User: A tyrosine in the tail of a PIN domain-containing protein from Coriobacteriia lies beside a hydrophobic helix face, and a 66-residue minibinder is modelled across both.

Target: MAEARMLLDTEVVLDFLFEREPHYRPTRLIMIAGRVGEFDLWMTSTQMMDLAYRLSDGGNPALMPRALERLRGLRTFIRVQGVGDTEIDRLLASNCEDPAAQLLVNAAVDIKADFLVTHNAQACKTNLLTVTDCEGVFDWLRDNREIEYEDVEISE

Starting binder: MSLEEVERALEEIAERLKERIGEEIYRIVYRMALRLAKRKFKTRREIGEYIVKKLRNVEEFMDGPG

Co-folded model of the target and the binder:
Amino acid sequence: MAEARMLLDTEVVLDFLFEREPHYRPTRLIMIAGRVGEFDLWMTSTQMMDLAYRLSDGGNPALMPRALERLRGLRTFIRVQGVGDTEIDRLLASNCEDPAAQLLVNAAVDIKADFLVTHNAQACKTNLLTVTDCEGVFDWLRDNREIEYEDVEISE
Amino acid sequence: MSLEEVERALEEIAERLKERIGEEIYRIVYRMALRLAKRKFKTRREIGEYIVKKLRNVEEFMDGPG
């Protein structure tokens, strides 16, 4: 049983996939935590397709086989929320200013995530769930679950 | 696996993972695996087997396509 469920913004996953600093190190830990089963990691089906385009330099056919191989790797532990008629109709009815951000918020609520993980909390601002960056995940666990992974001091 | 085999496997994966992800991150990941294992199992052998499995999965992920 995973300790926390979270939906990941595309840019967070890209920081891991492209090893982009300054966020790569905390994001790598989130991904490893997902692979080990401590975190229940989610994305939407539209984000997975966006990843395919971003990993293939905009849909370059020569790069697509490797891009899809990387997506297969992520799918061994990242769950996907489908975006179909219901999700799109809800999005269009909201008349939101930022459909990508709103879709993520809606999906996070629908999967009952503990939080949405993004570098741009303002774009995803909501009172429906916690929006945080990668470091904030660990603060949340300390504050809400009394879990600290790094709190051991070695006195030798 | 016997307890002795589990302990040897754990020592070996620990050395490889520390080289790959660093000791600080390794300790965090080990604690995550330990927490998960203790929720499912009670014996040292079962807990150790579970941890080895999880750490090997992490190693494969870090070696894989991306």

How do they meet?

Reply: Every structure and outcome here is computed, and none comes from an assay. That tyrosine is target Y149. The binder's second helix covers it along with target L29 and I32, while the third runs past target V36 toward F16 and F77. Each trial edits the parent, meaning the best binder so far.

User: Does K54→L + F61→L strengthen binding?

Reply: Yes, predicted binding strengthens, and this becomes the parent. On the third helix, L54 still rests on target V36 but gives up lysine's hydrogen bond to its backbone. L61 keeps phenylalanine's contacts with target F16, M31, R35 and F77, and adds I32. Leucine may fit this hollow better, though either edit could be responsible.

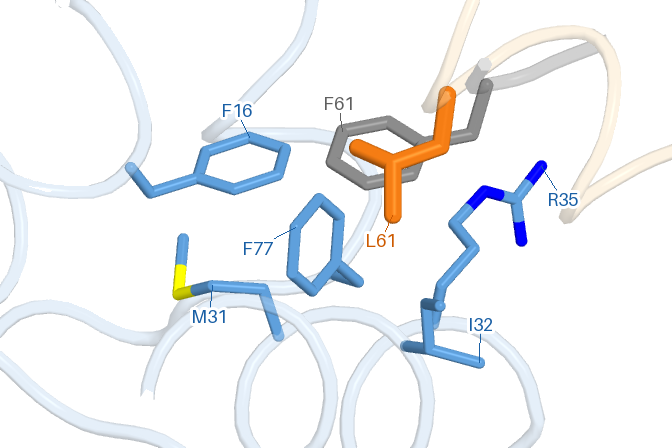
F61→L, with the old side chain gray, the new one orange, and target F16, M31, I32, R35 and F77 blue. Dashes in these pictures mark polar contacts in a single prediction; the text goes by what most predictions agree on, which may be fewer bonds.

User: With M32→Y + L54→R, would the complex be more or less stable?

Reply: Far less stable, by prediction. The parent's M32 lies against target A33, E38 and Y149, and its L54 against V36. The variant cannot be placed reliably, so crowding by tyrosine is only a guess.

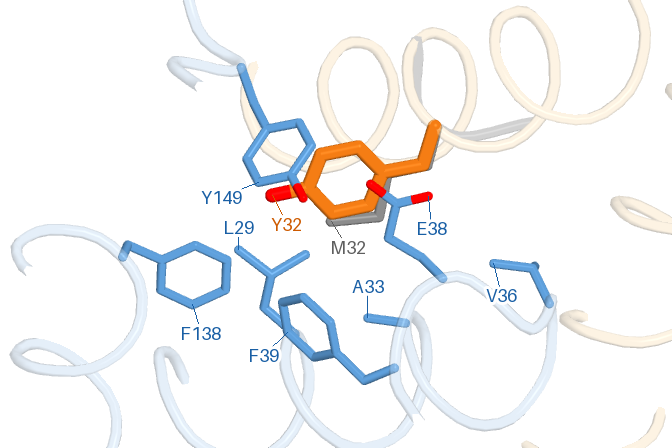
M32→Y overlaid on the parent's pose, near target A33, E38 and Y149.

User: Does L36→Y + P65→T weaken the interaction?

Reply: Yes, the modelled interaction weakens. Binder L36 touches target V36, G37 and E38, whereas tyrosine keeps only G37. In the binder's tail, threonine loses proline's contact with target F16. Either loss could matter.

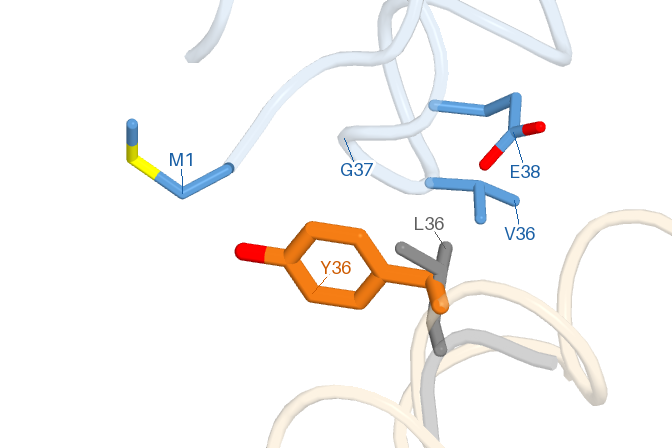
L36→Y beside target V36, G37 and E38.

User: Does Y30→W + L54→V improve binding?

Reply: No, predicted binding gets weaker. Neither ring at binder position 30 steadily engages the target, and valine meets target V36 as leucine does. Binder M32 loses target E38, but the contacts explain little.

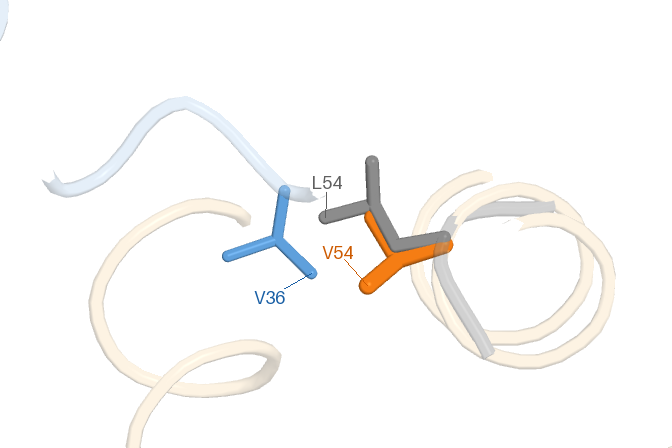
L54→V beside target V36.

User: Would R31→K + M62→S make the complex more or less stable?

Reply: Much less stable in the model. K31 stays against target Y149 and hydrogen-bonds to the E148 backbone. On the third helix, serine abandons methionine's packing against target R28 and I32, plausibly the greater cost.

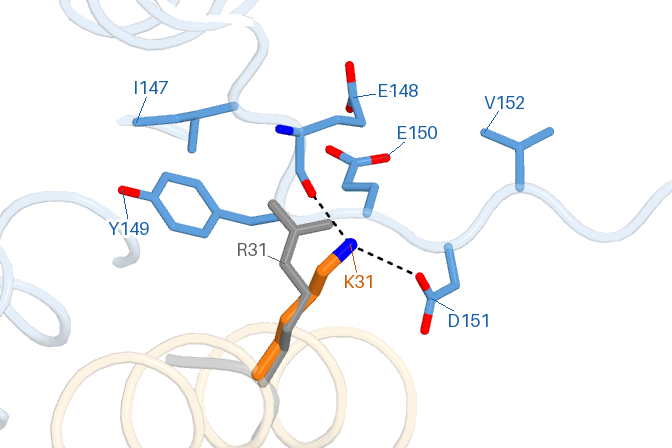
R31→K near target E148, Y149 and E150.

User: Does R35→H + G64→Q loosen the interaction?

Reply: Yes, it is predicted to loosen. Binder R35 forms salt bridges with target E3 and E38, while the shorter, mostly neutral histidine only hydrogen-bonds to E38. Q64 finds no lasting partner. Lost charge pairing is a likely cause.

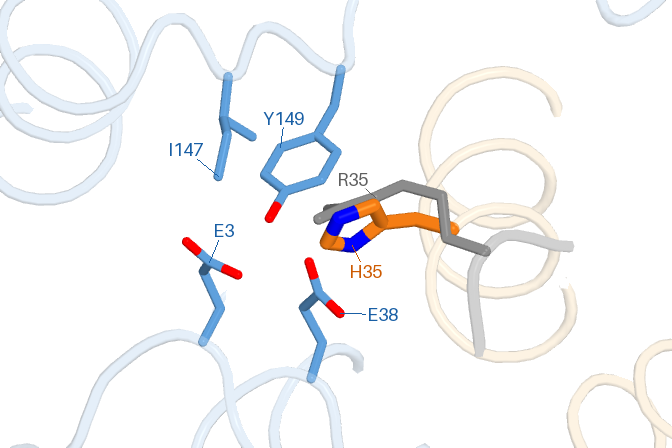
R35→H near target E3, E38 and Y149.

User: Does I21→Q + V29→A strengthen binding?

Reply: Yes, computed binding strengthens, and both edits carry forward. On the first helix, I21 only grazes target R28, whereas glutamine's amide hydrogen-bonds to it. Alanine retains little of valine's contact with target I32, but binder I25 now settles against target R28. The two contributions cannot be separated.

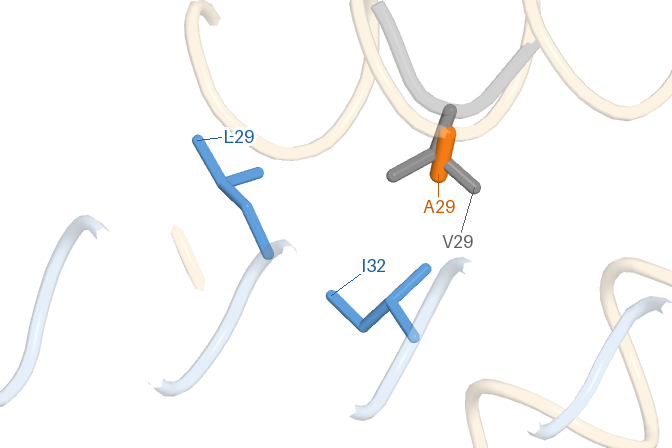
V29→A beside target L29 and I32.

User: If I25→E + I28→L went in, would stability rise or fall?

Reply: Predicted stability falls sharply. Binder I25 lies against target R28 and L29; glutamate keeps these contacts and adds salt bridges to target R25 and R28. However, L28 loses target E150, and binder M62 leaves target R28 and I32. The new bridges may not repay the cost of partly burying a charge.

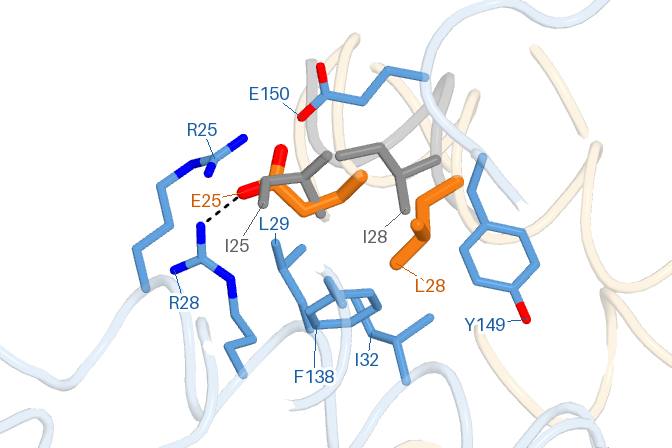
I25→E + I28→L among target R25, R28, L29 and Y149.

User: Does L34→K + R35→M weaken the interaction?

Reply: Yes, greatly, in the prediction. Binder L34 has no regular partner, but binder R35 pairs with target E3 and E38 and lies along I147 and Y149. Methionine cannot form salt bridges, which may matter, although there is no dependable pose to inspect.

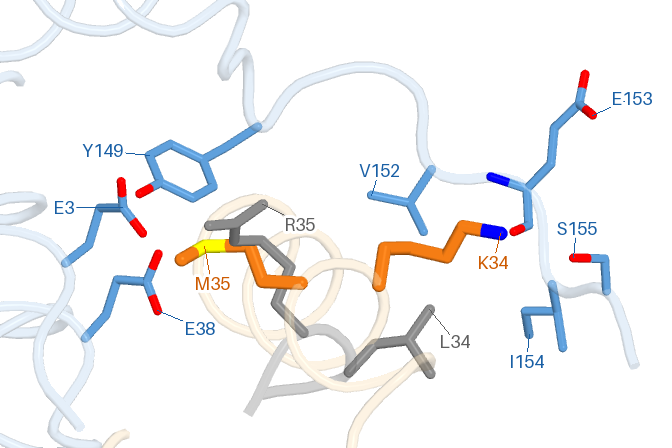
L34→K + R35→M overlaid on the parent's pose, near target E3, E38 and Y149.

User: Does I25→E + K38→Q tighten binding?

Reply: No, expected binding gets much weaker. Binder E25 again bridges to target R25 and R28, this time losing L29, while position 38 stays out of contact. Two setbacks sharing glutamate suggest that position 25 prefers a hydrophobic side chain despite the nearby arginines.

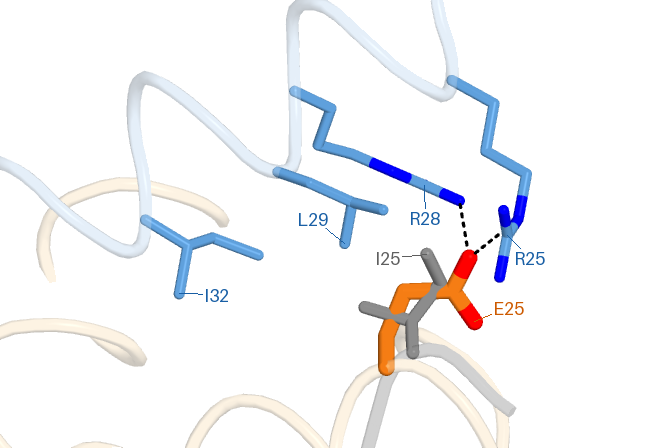
I25→E beside target R25, R28 and L29.

User: Would R27→H + L54→I leave the complex more or less stable?

Reply: Far less stable, as modelled. Binder position 27 trades a glancing touch on target D151 for one on I154, and isoleucine still meets target V36. These small changes do not explain so large a drop.

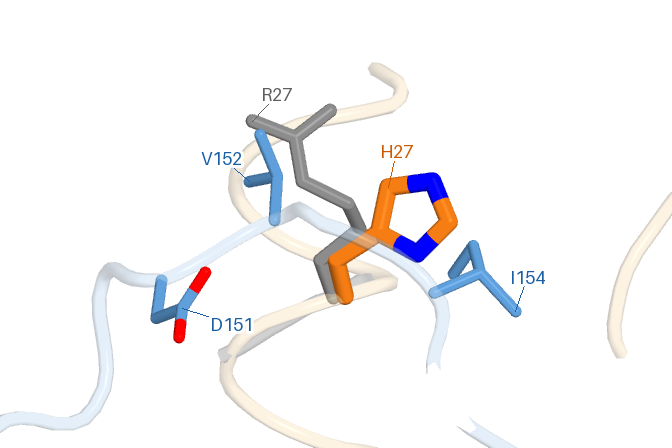
R27→H near target D151, V152 and I154.

User: Does G64→L weaken the interaction?

Reply: No, the predicted interaction tightens, and L64 joins the parent. Glycine, at the end of the third helix, has no stable contact. Leucine reaches target G73 and L74, and its backbone hydrogen-bonds to target R66 and R70. Binder D63 also gains a backbone bond to target R66, and binder P65 shifts onto target F16 and L17. This lone edit earns the credit, probably because covering hydrophobic surface anchors the whole helix end.

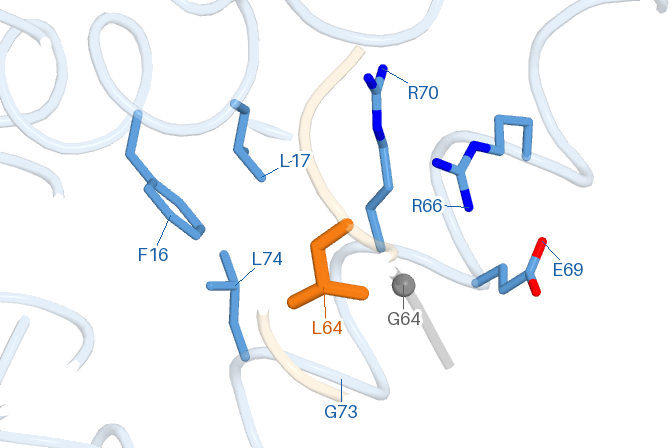
G64→L among target R66, R70, G73 and L74.

User: Does R31→Y + P65→W strengthen binding?

Reply: No, modelled binding gets far weaker. Y31 keeps target Y149 but lacks arginine's hydrogen bond to the E150 backbone. W65 keeps proline's partners and hydrogen-bonds to target E19, yet binder L64 loses target L74 and binder D63 loses target R66. The bulky ring may unsettle its neighbours.

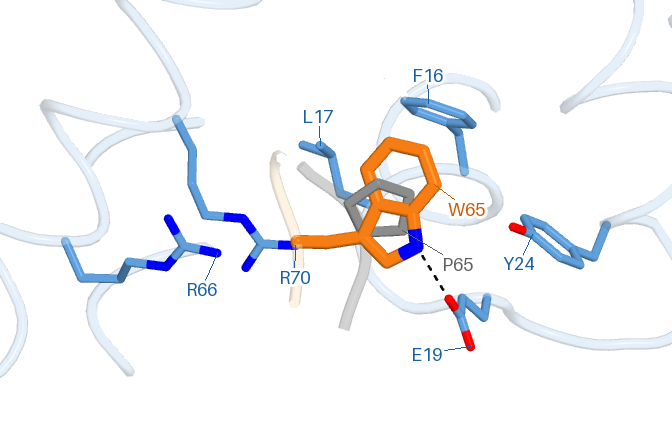
P65→W beside target F16, L17 and E19.

User: With A29→Y + L36→Y, is the complex more or less stable?

Reply: Much less stable, by prediction. Y29 reaches target L29 and I32, where alanine only brushes I32, but binder I25 loses its hold on L29. Y36 again gives up target V36 and E38. Both rings may be too large for this closely seated helix.

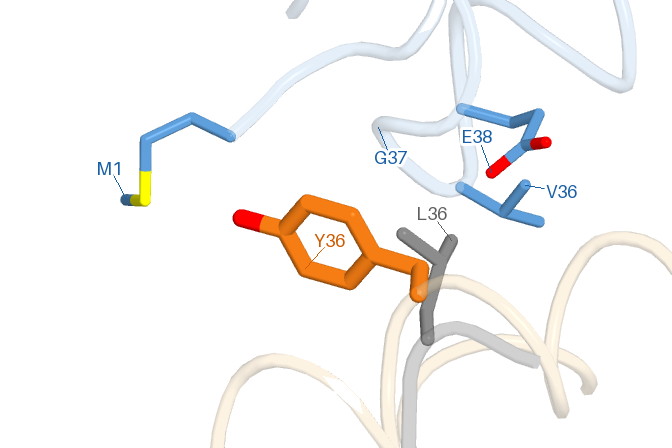
L36→Y near target M1, V36, G37 and E38.

User: Does I28→Y + L61→Y weaken the interaction?

Reply: Yes, the computed interaction weakens greatly. Y28 keeps target L29 and Y149 and adds a hydrogen bond to the L29 backbone, while binder I25 and R31 lose those same partners, respectively. Y61 loses target M31, I32 and F77, suggesting a poor fit in the hollow.

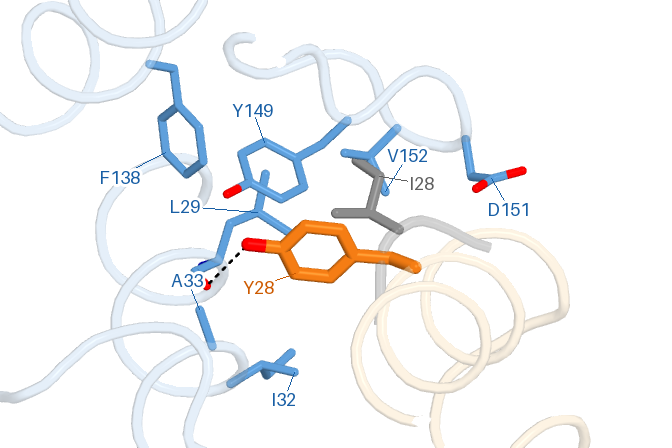
I28→Y among target L29, I32, Y149 and V152.

User: Does I28→T + P65→V make binding stronger?

Reply: No, predicted binding weakens. The smaller, polar threonine keeps target L29 and Y149 but loses E150, and valine swaps target L17 for Y24. Binder R31 and R35 also leave target Y149, so thinner cover of that tyrosine may contribute.

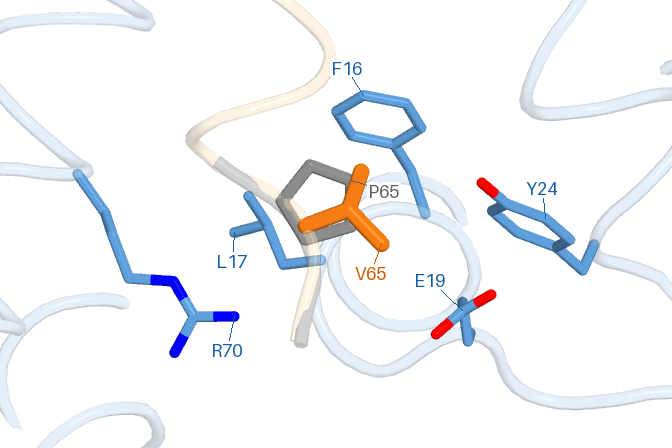
P65→V near target F16, L17, E19 and Y24.

User: Would L61→Y alone make the complex more or less stable?

Reply: Far less stable in the model. Tyrosine keeps target F16, I32 and R35 but loses M31 and F77, and binder M62 and L64 lose contacts too. Its size and hydroxyl probably suit this hydrophobic hollow poorly. This edit suffices for a large drop, so the effect of I28→Y remains unknown.

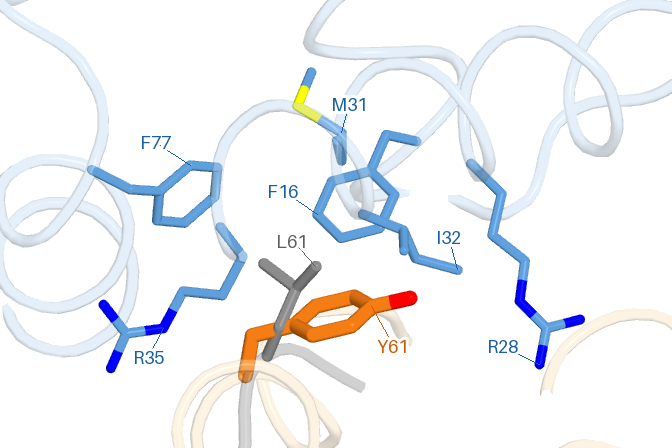
L61→Y among target F16, M31, I32, R35 and F77.

User: Does R27→W weaken the interaction?

Reply: No, the predicted interaction is essentially unaffected, and the parent stays. Arginine skims target D151 and I154, and tryptophan skims only I154. Neither seems to contribute much at this edge.

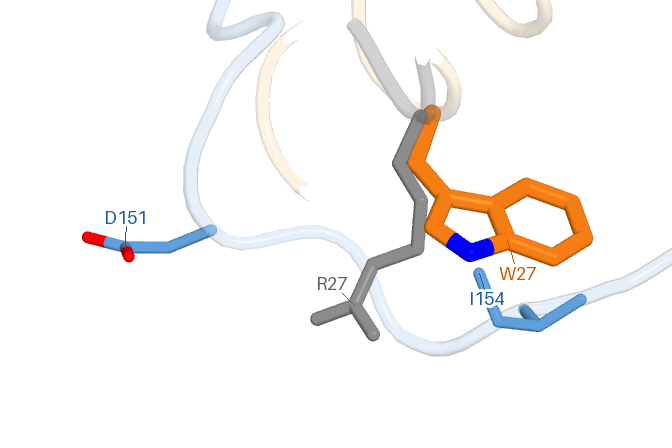
R27→W near target D151 and I154.

User: Which design comes out best overall?

Reply: The one carrying I21→Q + V29→A + K54→L + F61→L + G64→L. It is predicted to bind far better than the start, with a confidently modelled interface.

Its sequence: MSLEEVERALEEIAERLKERQGEEIYRIAYRMALRLAKRKFKTRREIGEYIVKLLRNVEELMDLPG

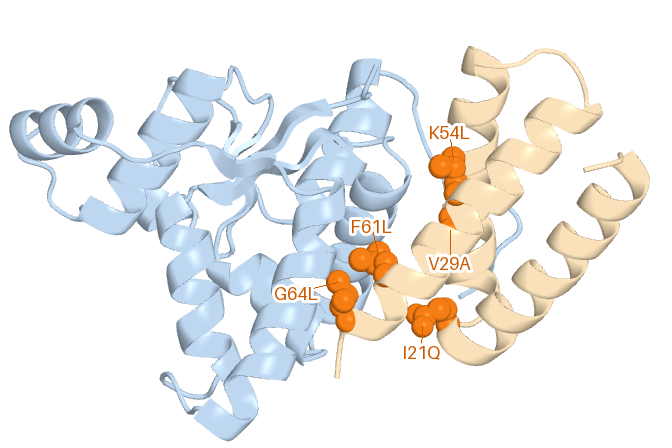
The whole final complex, with the target pale blue, the binder pale orange and side chains that differ from the start as orange spheres.

User: What does this target want from a binder?

Reply: The predictions favor aliphatic side chains on its hydrophobic patches. Binder L61 fills the hollow lined by target F16, M31 and F77, and binder L64 covers target G73 and L74, with binder M62 and P65 packing alongside. Binder I25, I28 and M32 span the surface from target L29 to Y149, while binder L36 and L54 flank target V36.

Around that core, the favored design uses long polar side chains: binder R35 toward target E3 and E38, binder R31 along target Y149, and binder Q21 toward target R28.

The predictions argue most directly against tyrosine at binder position 61. Less certainly, since these edits come in pairs, they disfavor glutamate at 25, large rings at 32, 36 or 65, serine at 62, valine or isoleucine at 54, and removing the charge at 35. An added salt bridge or hydrogen bond is no guarantee of better predicted binding when nearby packing is lost.